# Editing a minibinder against SdhE

Our target was the FAD assembly factor SdhE, from Hyphomicrobiales.

Target sequence: MTLHDPHETRRKRLLWRATRRGIKEMDLIVGGFAAANLAGMDSDTLDAFERLLDIPDTDLLAYATNQATIPLHLKSALLEAVLVFRPDVTR

Starting binder: HSEEESEEERRRLAADAKILFPVASNALRRRGRDEGARRLRRIYERRVRAGTVRSLRQLKRRLRGVLRAAAAQ

Structure prediction before any mutation:
Amino acid sequence: MTLHDPHETRRKRLLWRATRRGIKEMDLIVGGFAAANLAGMDSDTLDAFERLLDIPDTDLLAYATNQATIPLHLKSALLEAVLVFRPDVTR
Amino acid sequence: HSEEESEEERRRLAADAKILFPVASNALRRRGRDEGARRLRRIYERRVRAGTVRSLRQLKRRLRGVLRAAAAQ
């Protein structure tokens, strides 16, 4: 993170989107991932994360619970990292 | 196997590692493992500098391992 962050407003908007999903578990997983990692994302990764947020919550939940296979066109290292994230709710 | 296919795989692996490294590093730091995060950075830089498919595969495997270990805690 630099002192001048040209993506500050974008990161705040993405965080808001990530934490206000339609399914509570996805709020915690996707929102928690965003809270922990958005500051470190470069422009290309922010683009990829924004596209990831367009995936419907029911699909994300199915992928996270192994109820559906991630389609090839959606597979990415970033998506896999999100789906394994576990928030600190057990502390 | 062709040189073009190997170069594509190398680029994919490097791009994946570039995404995964800050996430894995942050996962270590969130758990109070700052020395581990510094060590991971040195490993990342060395493997990226080497730049071979083998080096980058090993790097990606290491980064995914860090993330999965953090998730299991």
């Amino acid at each position: 993170m630099t002192l001048h962050d040209p993506h500050e407003t974008r990161r705040k908007r993405l965080l808001w989107r990530a934490t206000r999903r339609g399914i509570k578990e996805m709020d915690l997983i996707v929102g928690g991932f965003a809270a922990a990692n958005l500051a470190g994302m470069d422009s290309d990764t922010l683009d990829a994360f924004e596209r990831l947020l367009d995936i419907p919550d029911t699909d994300l939940l199915a992928y996270a619970t192994n109820q559906a296979t991630i389609p090839l066109h959606l597979k990415s290292a970033l998506l896999e990292a999100v789906l394994v994230f576990r928030p600190d709710v057990t502390r | 196997h062709s040189e073009e296919e190997s170069e594509e795989e190398r680029r994919r692996l490097a791009a994946d590692a570039k995404i995964l490294f800050p996430v894995a590093s942050n996962a270590l730091r969130r758990r109070g493992r700052d020395e581990g995060a510094r060590r991971l950075r040195r490993i990342y830089e060395r493997r990226v500098r080497a730049g071979t498919v083998r080096s980058l595969r090993q790097l990606k495997r290491r980064l995914r391992g860090v993330l999965r270990a953090a998730a299991a805690q």

Every structure and every effect on binding that follows was computed rather than measured.

## Step 1: L20I, R30K and A71E

The predicted verdict on L20I, R30K and A71E was greatly reduced binding. The parent, our best design at any given moment, was here the starting binder. Its L20 and R30, on helix 1, rested against target A77 and A36, while A71 on helix 3 grazed target V84 and R86. The variant found no reliable pose, and we could not single out a culprit.

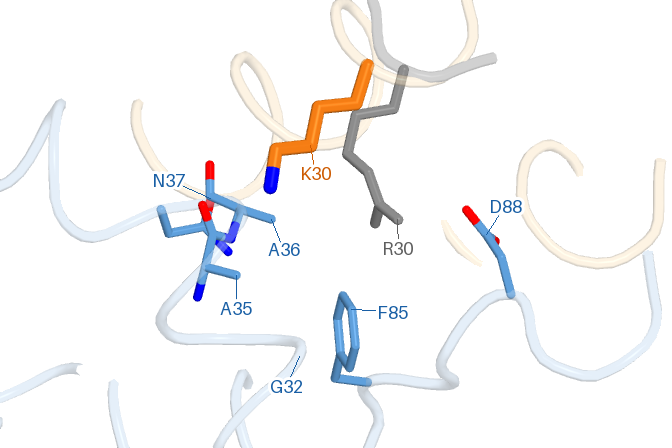
R30K, overlaid on the parent's pose near target A36 and N37, with the old side chain gray, the new one orange and target residues blue. Throughout, dashed lines are the polar contacts of just the one model drawn; the text goes by what most predictions agree on, which may be fewer bonds.

## Step 2: A71L

With A71L in place, the target was predicted to be engaged far worse than by the parent. The alanine had just skimmed target V84 and R86; with leucine, the binder could not be placed convincingly. Perhaps this corner had little room for a branched side chain.

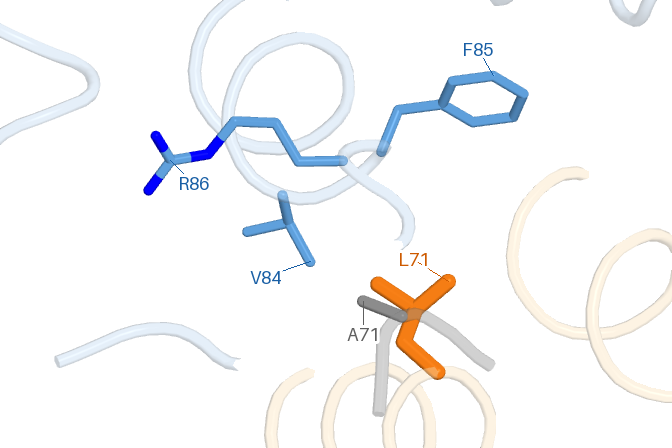
A71L beside target V84, F85 and R86.

## Step 3: P22L, V23Q and R30Y

Think of P22L, V23Q and R30Y as a severe downgrade to predicted binding. On helix 1, P22 had brushed target N37 and G40, V23 had nestled against target F33 and N37, and R30 had met target A36. No trustworthy pose remained. A polar glutamine may have suited the aromatic F33 poorly, but any of the three edits could have been responsible.

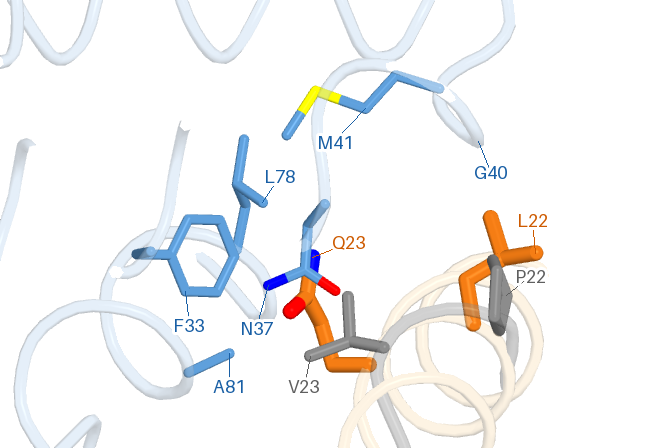
V23Q and P22L, overlaid on the parent's pose near target F33, N37 and G40.

## Step 4: V23I

Following V23I, predicted affinity increased over the parent's. Isoleucine kept the same partners as valine, target F33 and N37. It is also branched and nonpolar but one carbon larger, so it plausibly filled the space more snugly. This became the new parent.

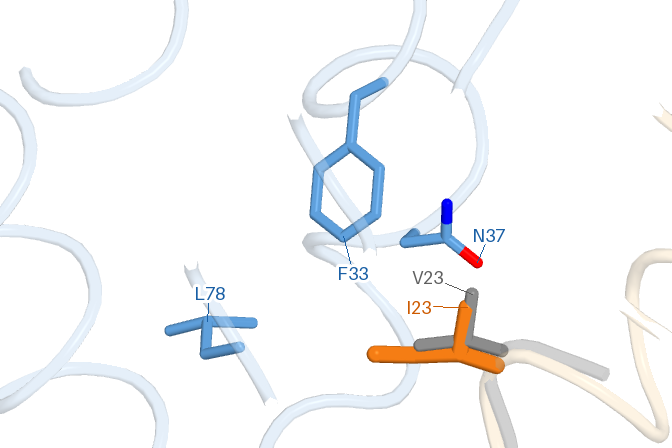
V23I among target F33, N37 and L78.

## Step 5: R31Y

For R31Y, the computed verdict was much weaker binding. R31 on helix 1 had no lasting partner, and the tyrosine only grazed target F85, but the pose moved. Binder R39 gained a hydrogen bond to the backbone of target R86, and binder R42 and I43 met target V84 and A81. Meanwhile, binder I23 left target N37, and binder R64 lost its salt bridge to target E80. The new contacts apparently did not repay those losses.

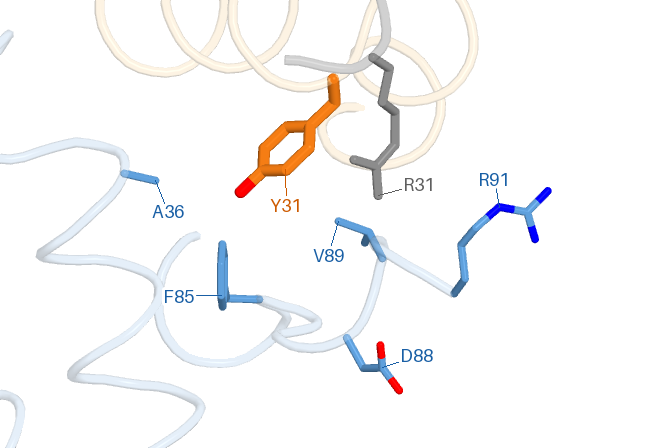
R31Y near target F85, D88 and R91.

## Step 6: D16E, L20M and L67M

With D16E, L20M and L67M, the modelled binder engaged the target less well than the parent. Positions 16 and 20 on helix 1 still leaned on target A77, and position 67 on helix 3 went from skimming target A81 to sitting against it. Those contacts did not explain the decline.

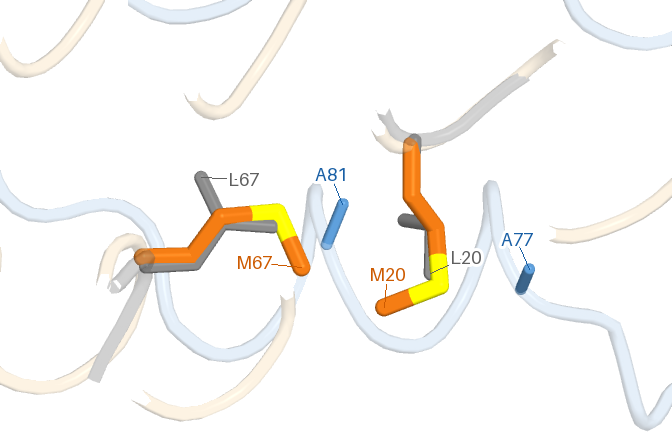
L20M and L67M with target A77 and A81.

## Step 7: Q73I

Q73I amounted to a downgrade in predicted binding. This was the binder's last residue, and neither the polar glutamine nor the greasy isoleucine held on to the target, so the contacts offered no reason.

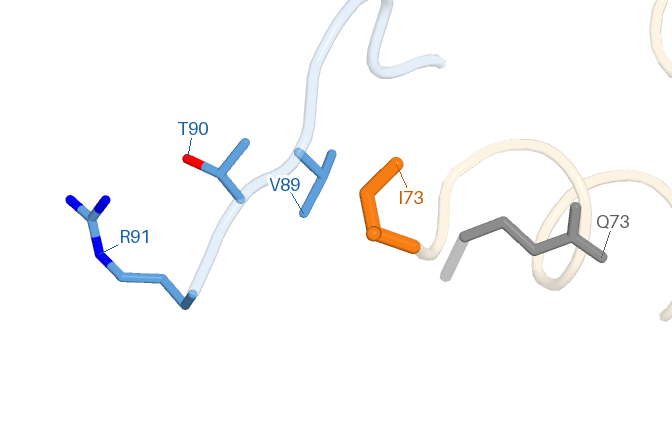
Q73I near target V89, T90 and R91.

## Step 8: N26D

Expected affinity fell sharply after N26D. On helix 1, N26 had made hydrogen bonds to the backbone of target A36 and to target N37; aspartate kept neither. The two side chains are almost the same shape, but asparagine's amide can donate hydrogen bonds, while a charged carboxylate only accepts them. Losing that donor was the likely problem.

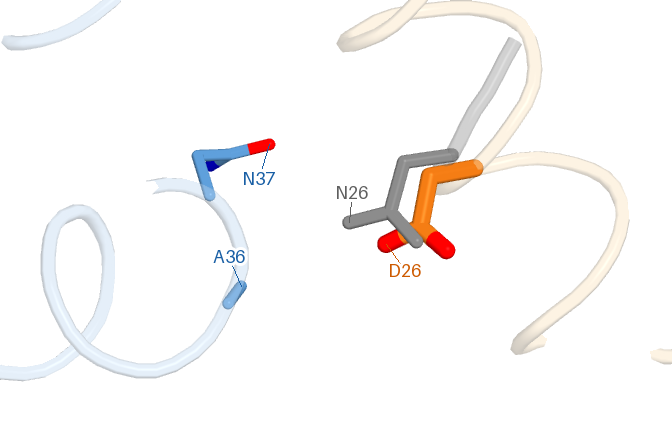
N26D beside target A36 and N37.

## Step 9: L20F, P22R and I23M

The verdict on L20F, P22R and I23M was a steep drop in predicted binding. Along helix 1, L20 had lain against target A77, P22 had brushed target G40, and I23 had met target F33 and N37. The variant had no dependable pose. Larger or longer side chains may have crowded this face, though we could not separate their effects.

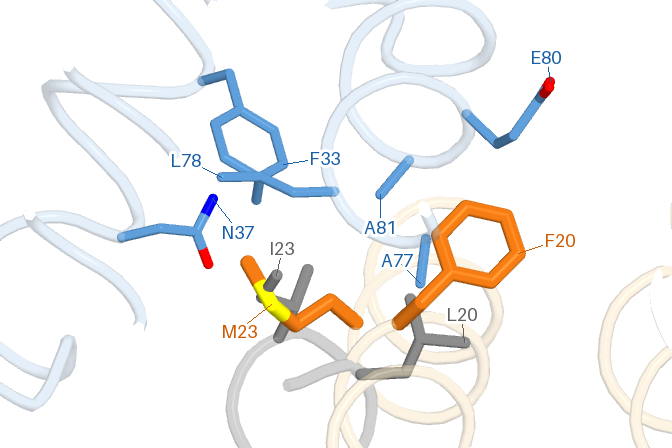
I23M and L20F near target F33, N37, A77 and A81.

## Step 10: L67M

With L67M alone, the target was predicted to be engaged about as well as by the parent, which we kept. Methionine again made fuller contact with target A81 than leucine had, to no evident benefit. That suggested the loss in step 6 involved D16E, L20M or both.

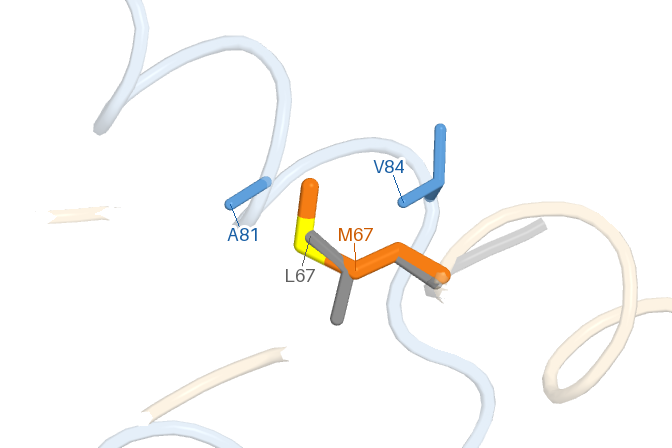
L67M beside target A81 and V84.

## Step 11: N26H

Think of N26H as a major downgrade to modelled binding. Where asparagine had hydrogen-bonded to target A36 and N37, histidine left no credible pose. Histidine can donate a hydrogen bond, but from a bulkier ring. Taken with step 8, this suggested that the site needed both the chemistry and the geometry of the small amide.

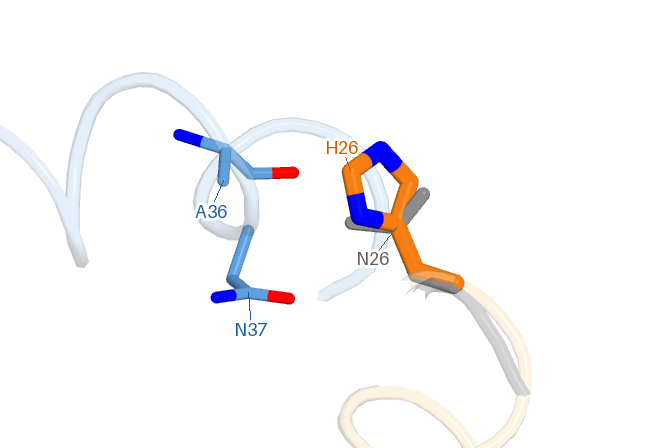
N26H, overlaid on the parent's pose beside target A36 and N37.

## Step 12: R31E

Predicted affinity was roughly maintained following R31E, and the parent stayed. Neither residue made a persistent contact with the target. Since reversing the charge was tolerated, the trouble in step 5 probably came from adding tyrosine's ring rather than from losing arginine.

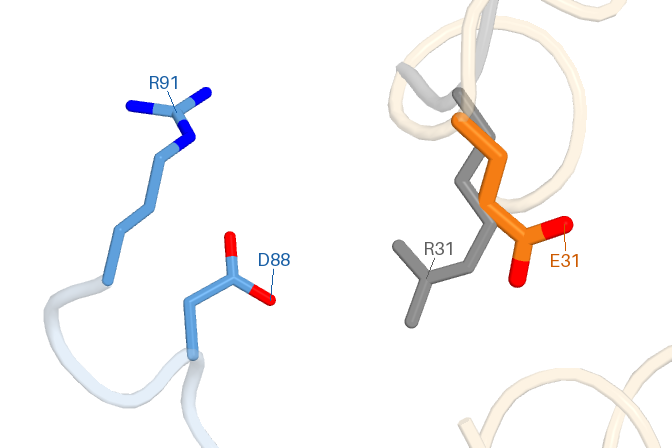
R31E near target D88 and R91.

## Step 13: E3P and R64M

The computed verdict on E3P and R64M was improved binding. Position 3, early in helix 1, stayed off the target. On helix 3, R64 gave up its salt bridge to target E80, and methionine settled against both E80 and V84; binder A71 also came to rest on target R86. Nonpolar packing may have been worth more here than an exposed charge pair, although R64M was never tested alone. We carried both edits forward.

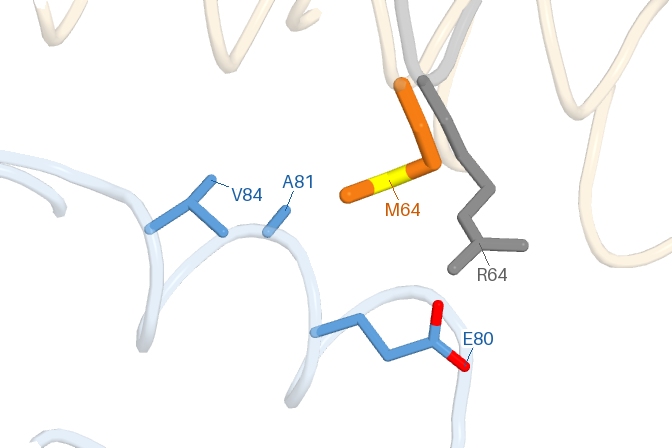
R64M with target E80, A81 and V84.

## Step 14: P22E, R30Q and A71S

With P22E, R30Q and A71S in place, predicted engagement was poorer than the parent's. Position 22 lost its faint touch on target G40, and position 30 loosened on target A36. S71 stayed against target R86 and added a hydrogen bond to the backbone of target V84. The thinner contacts along helix 1 may have outweighed that new bond.

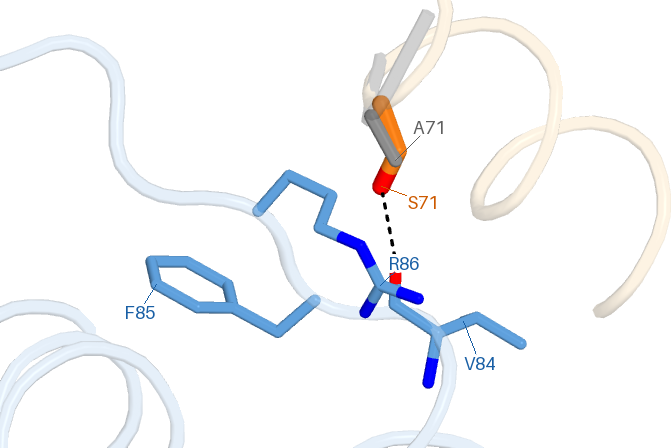
A71S beside target V84, F85 and R86.

## Step 15: H1P, I19V and K60R

Together, H1P, I19V and K60R were an upgrade to predicted binding. Position 1 stayed clear of the target, and the smaller V19 on helix 1 still rested on target L78. On helix 3, K60 had hardly reached target E80, whereas arginine formed a salt bridge with it. E80 thus regained a charged partner while binder M64 stayed in place, an attractive explanation that this triple edit could not prove. All three entered the parent.

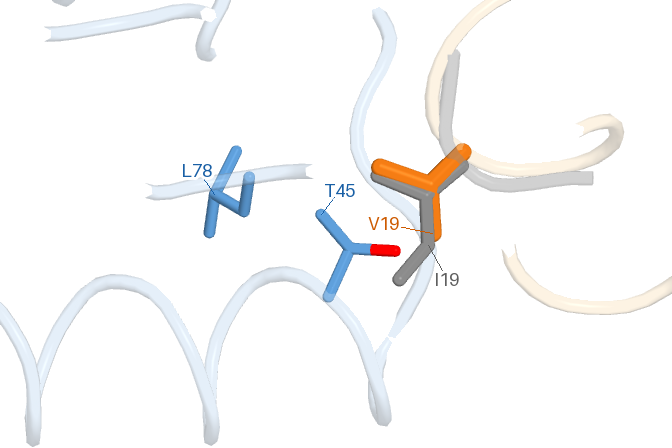
I19V near target T45 and L78.

## Step 16: M64H

After M64H, computed affinity decreased relative to the parent. Methionine had lain across target E80 and V84; histidine only brushed E80, and binder R60 lost its salt bridge to that residue. A rigid, polar ring seemed a poor substitute for a flexible, nonpolar chain.

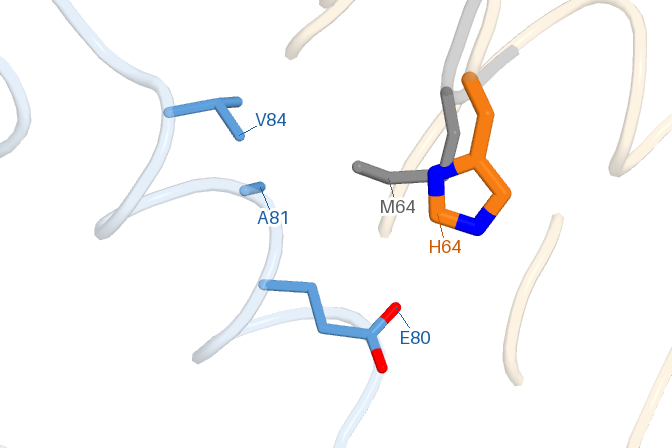
M64H with target E80, A81 and V84.

## Step 17: Q58A

The predicted verdict on Q58A was essentially unchanged binding. Although it sat on helix 3, position 58 had no regular contact with the target as either residue, which probably explained the indifference. We kept the parent.

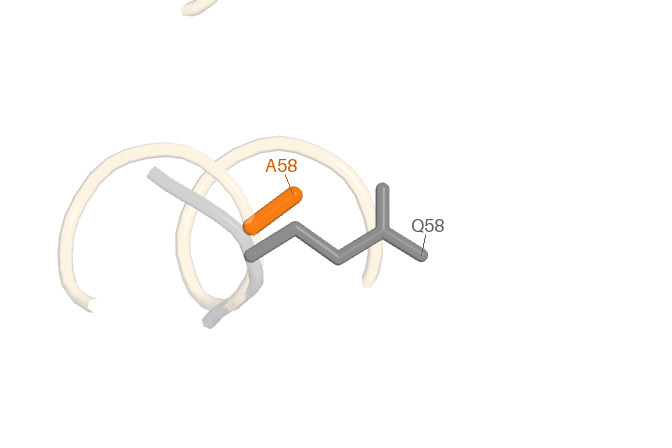
Q58A, with no target residue close enough to be drawn.

## What this target wanted

The best design was the one from step 15, carrying H1P, E3P, I19V, V23I, K60R and R64M. It was predicted to bind far better than the starting binder, with a confidently modelled interface.

Final binder: PSPEESEEERRRLAADAKVLFPIASNALRRRGRDEGARRLRRIYERRVRAGTVRSLRQLRRRLMGVLRAAAAQ

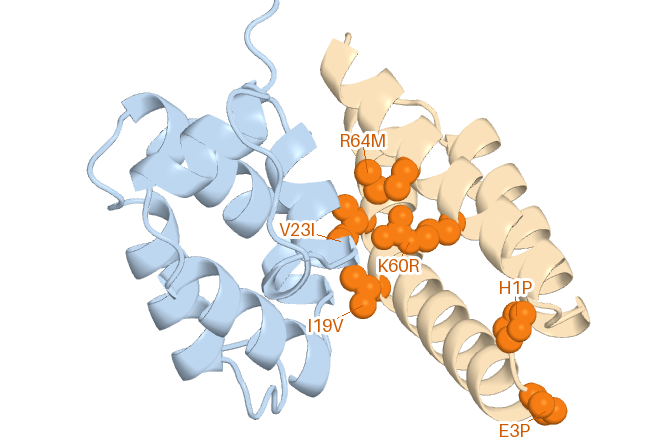
The whole final complex, with the target pale blue, the binder pale orange and side chains that differ from the start as orange spheres.

On binder helix 1, the predictions favored a branched, nonpolar isoleucine at 23 against target F33 and N37, and asparagine at 26 for hydrogen bonds to target A36 and N37. These preferences were well supported, because single edits tested them. Around them, binder D16 and L20 covered target A77, binder V19 met target L78, and binder R30 met target A36; those positions were only ever edited in groups.

On helix 3, the predictions favored a flexible, nonpolar methionine at 64 over target E80 and V84, with arginine at 60 supplying the salt bridge to E80, though both arrived alongside other edits. Position 67 accepted leucine or methionine against target A81, and a small alanine suited position 71 beside target R86.

The predictions argued against aspartate or histidine at binder position 26, tyrosine at 31, histidine at 64, leucine at 71 and, for unclear reasons, isoleucine at 73. Extra contacts alone were no guarantee: the designs they favored kept the hydrogen bonds of N26 and fitted nonpolar side chains closely against the target's helices.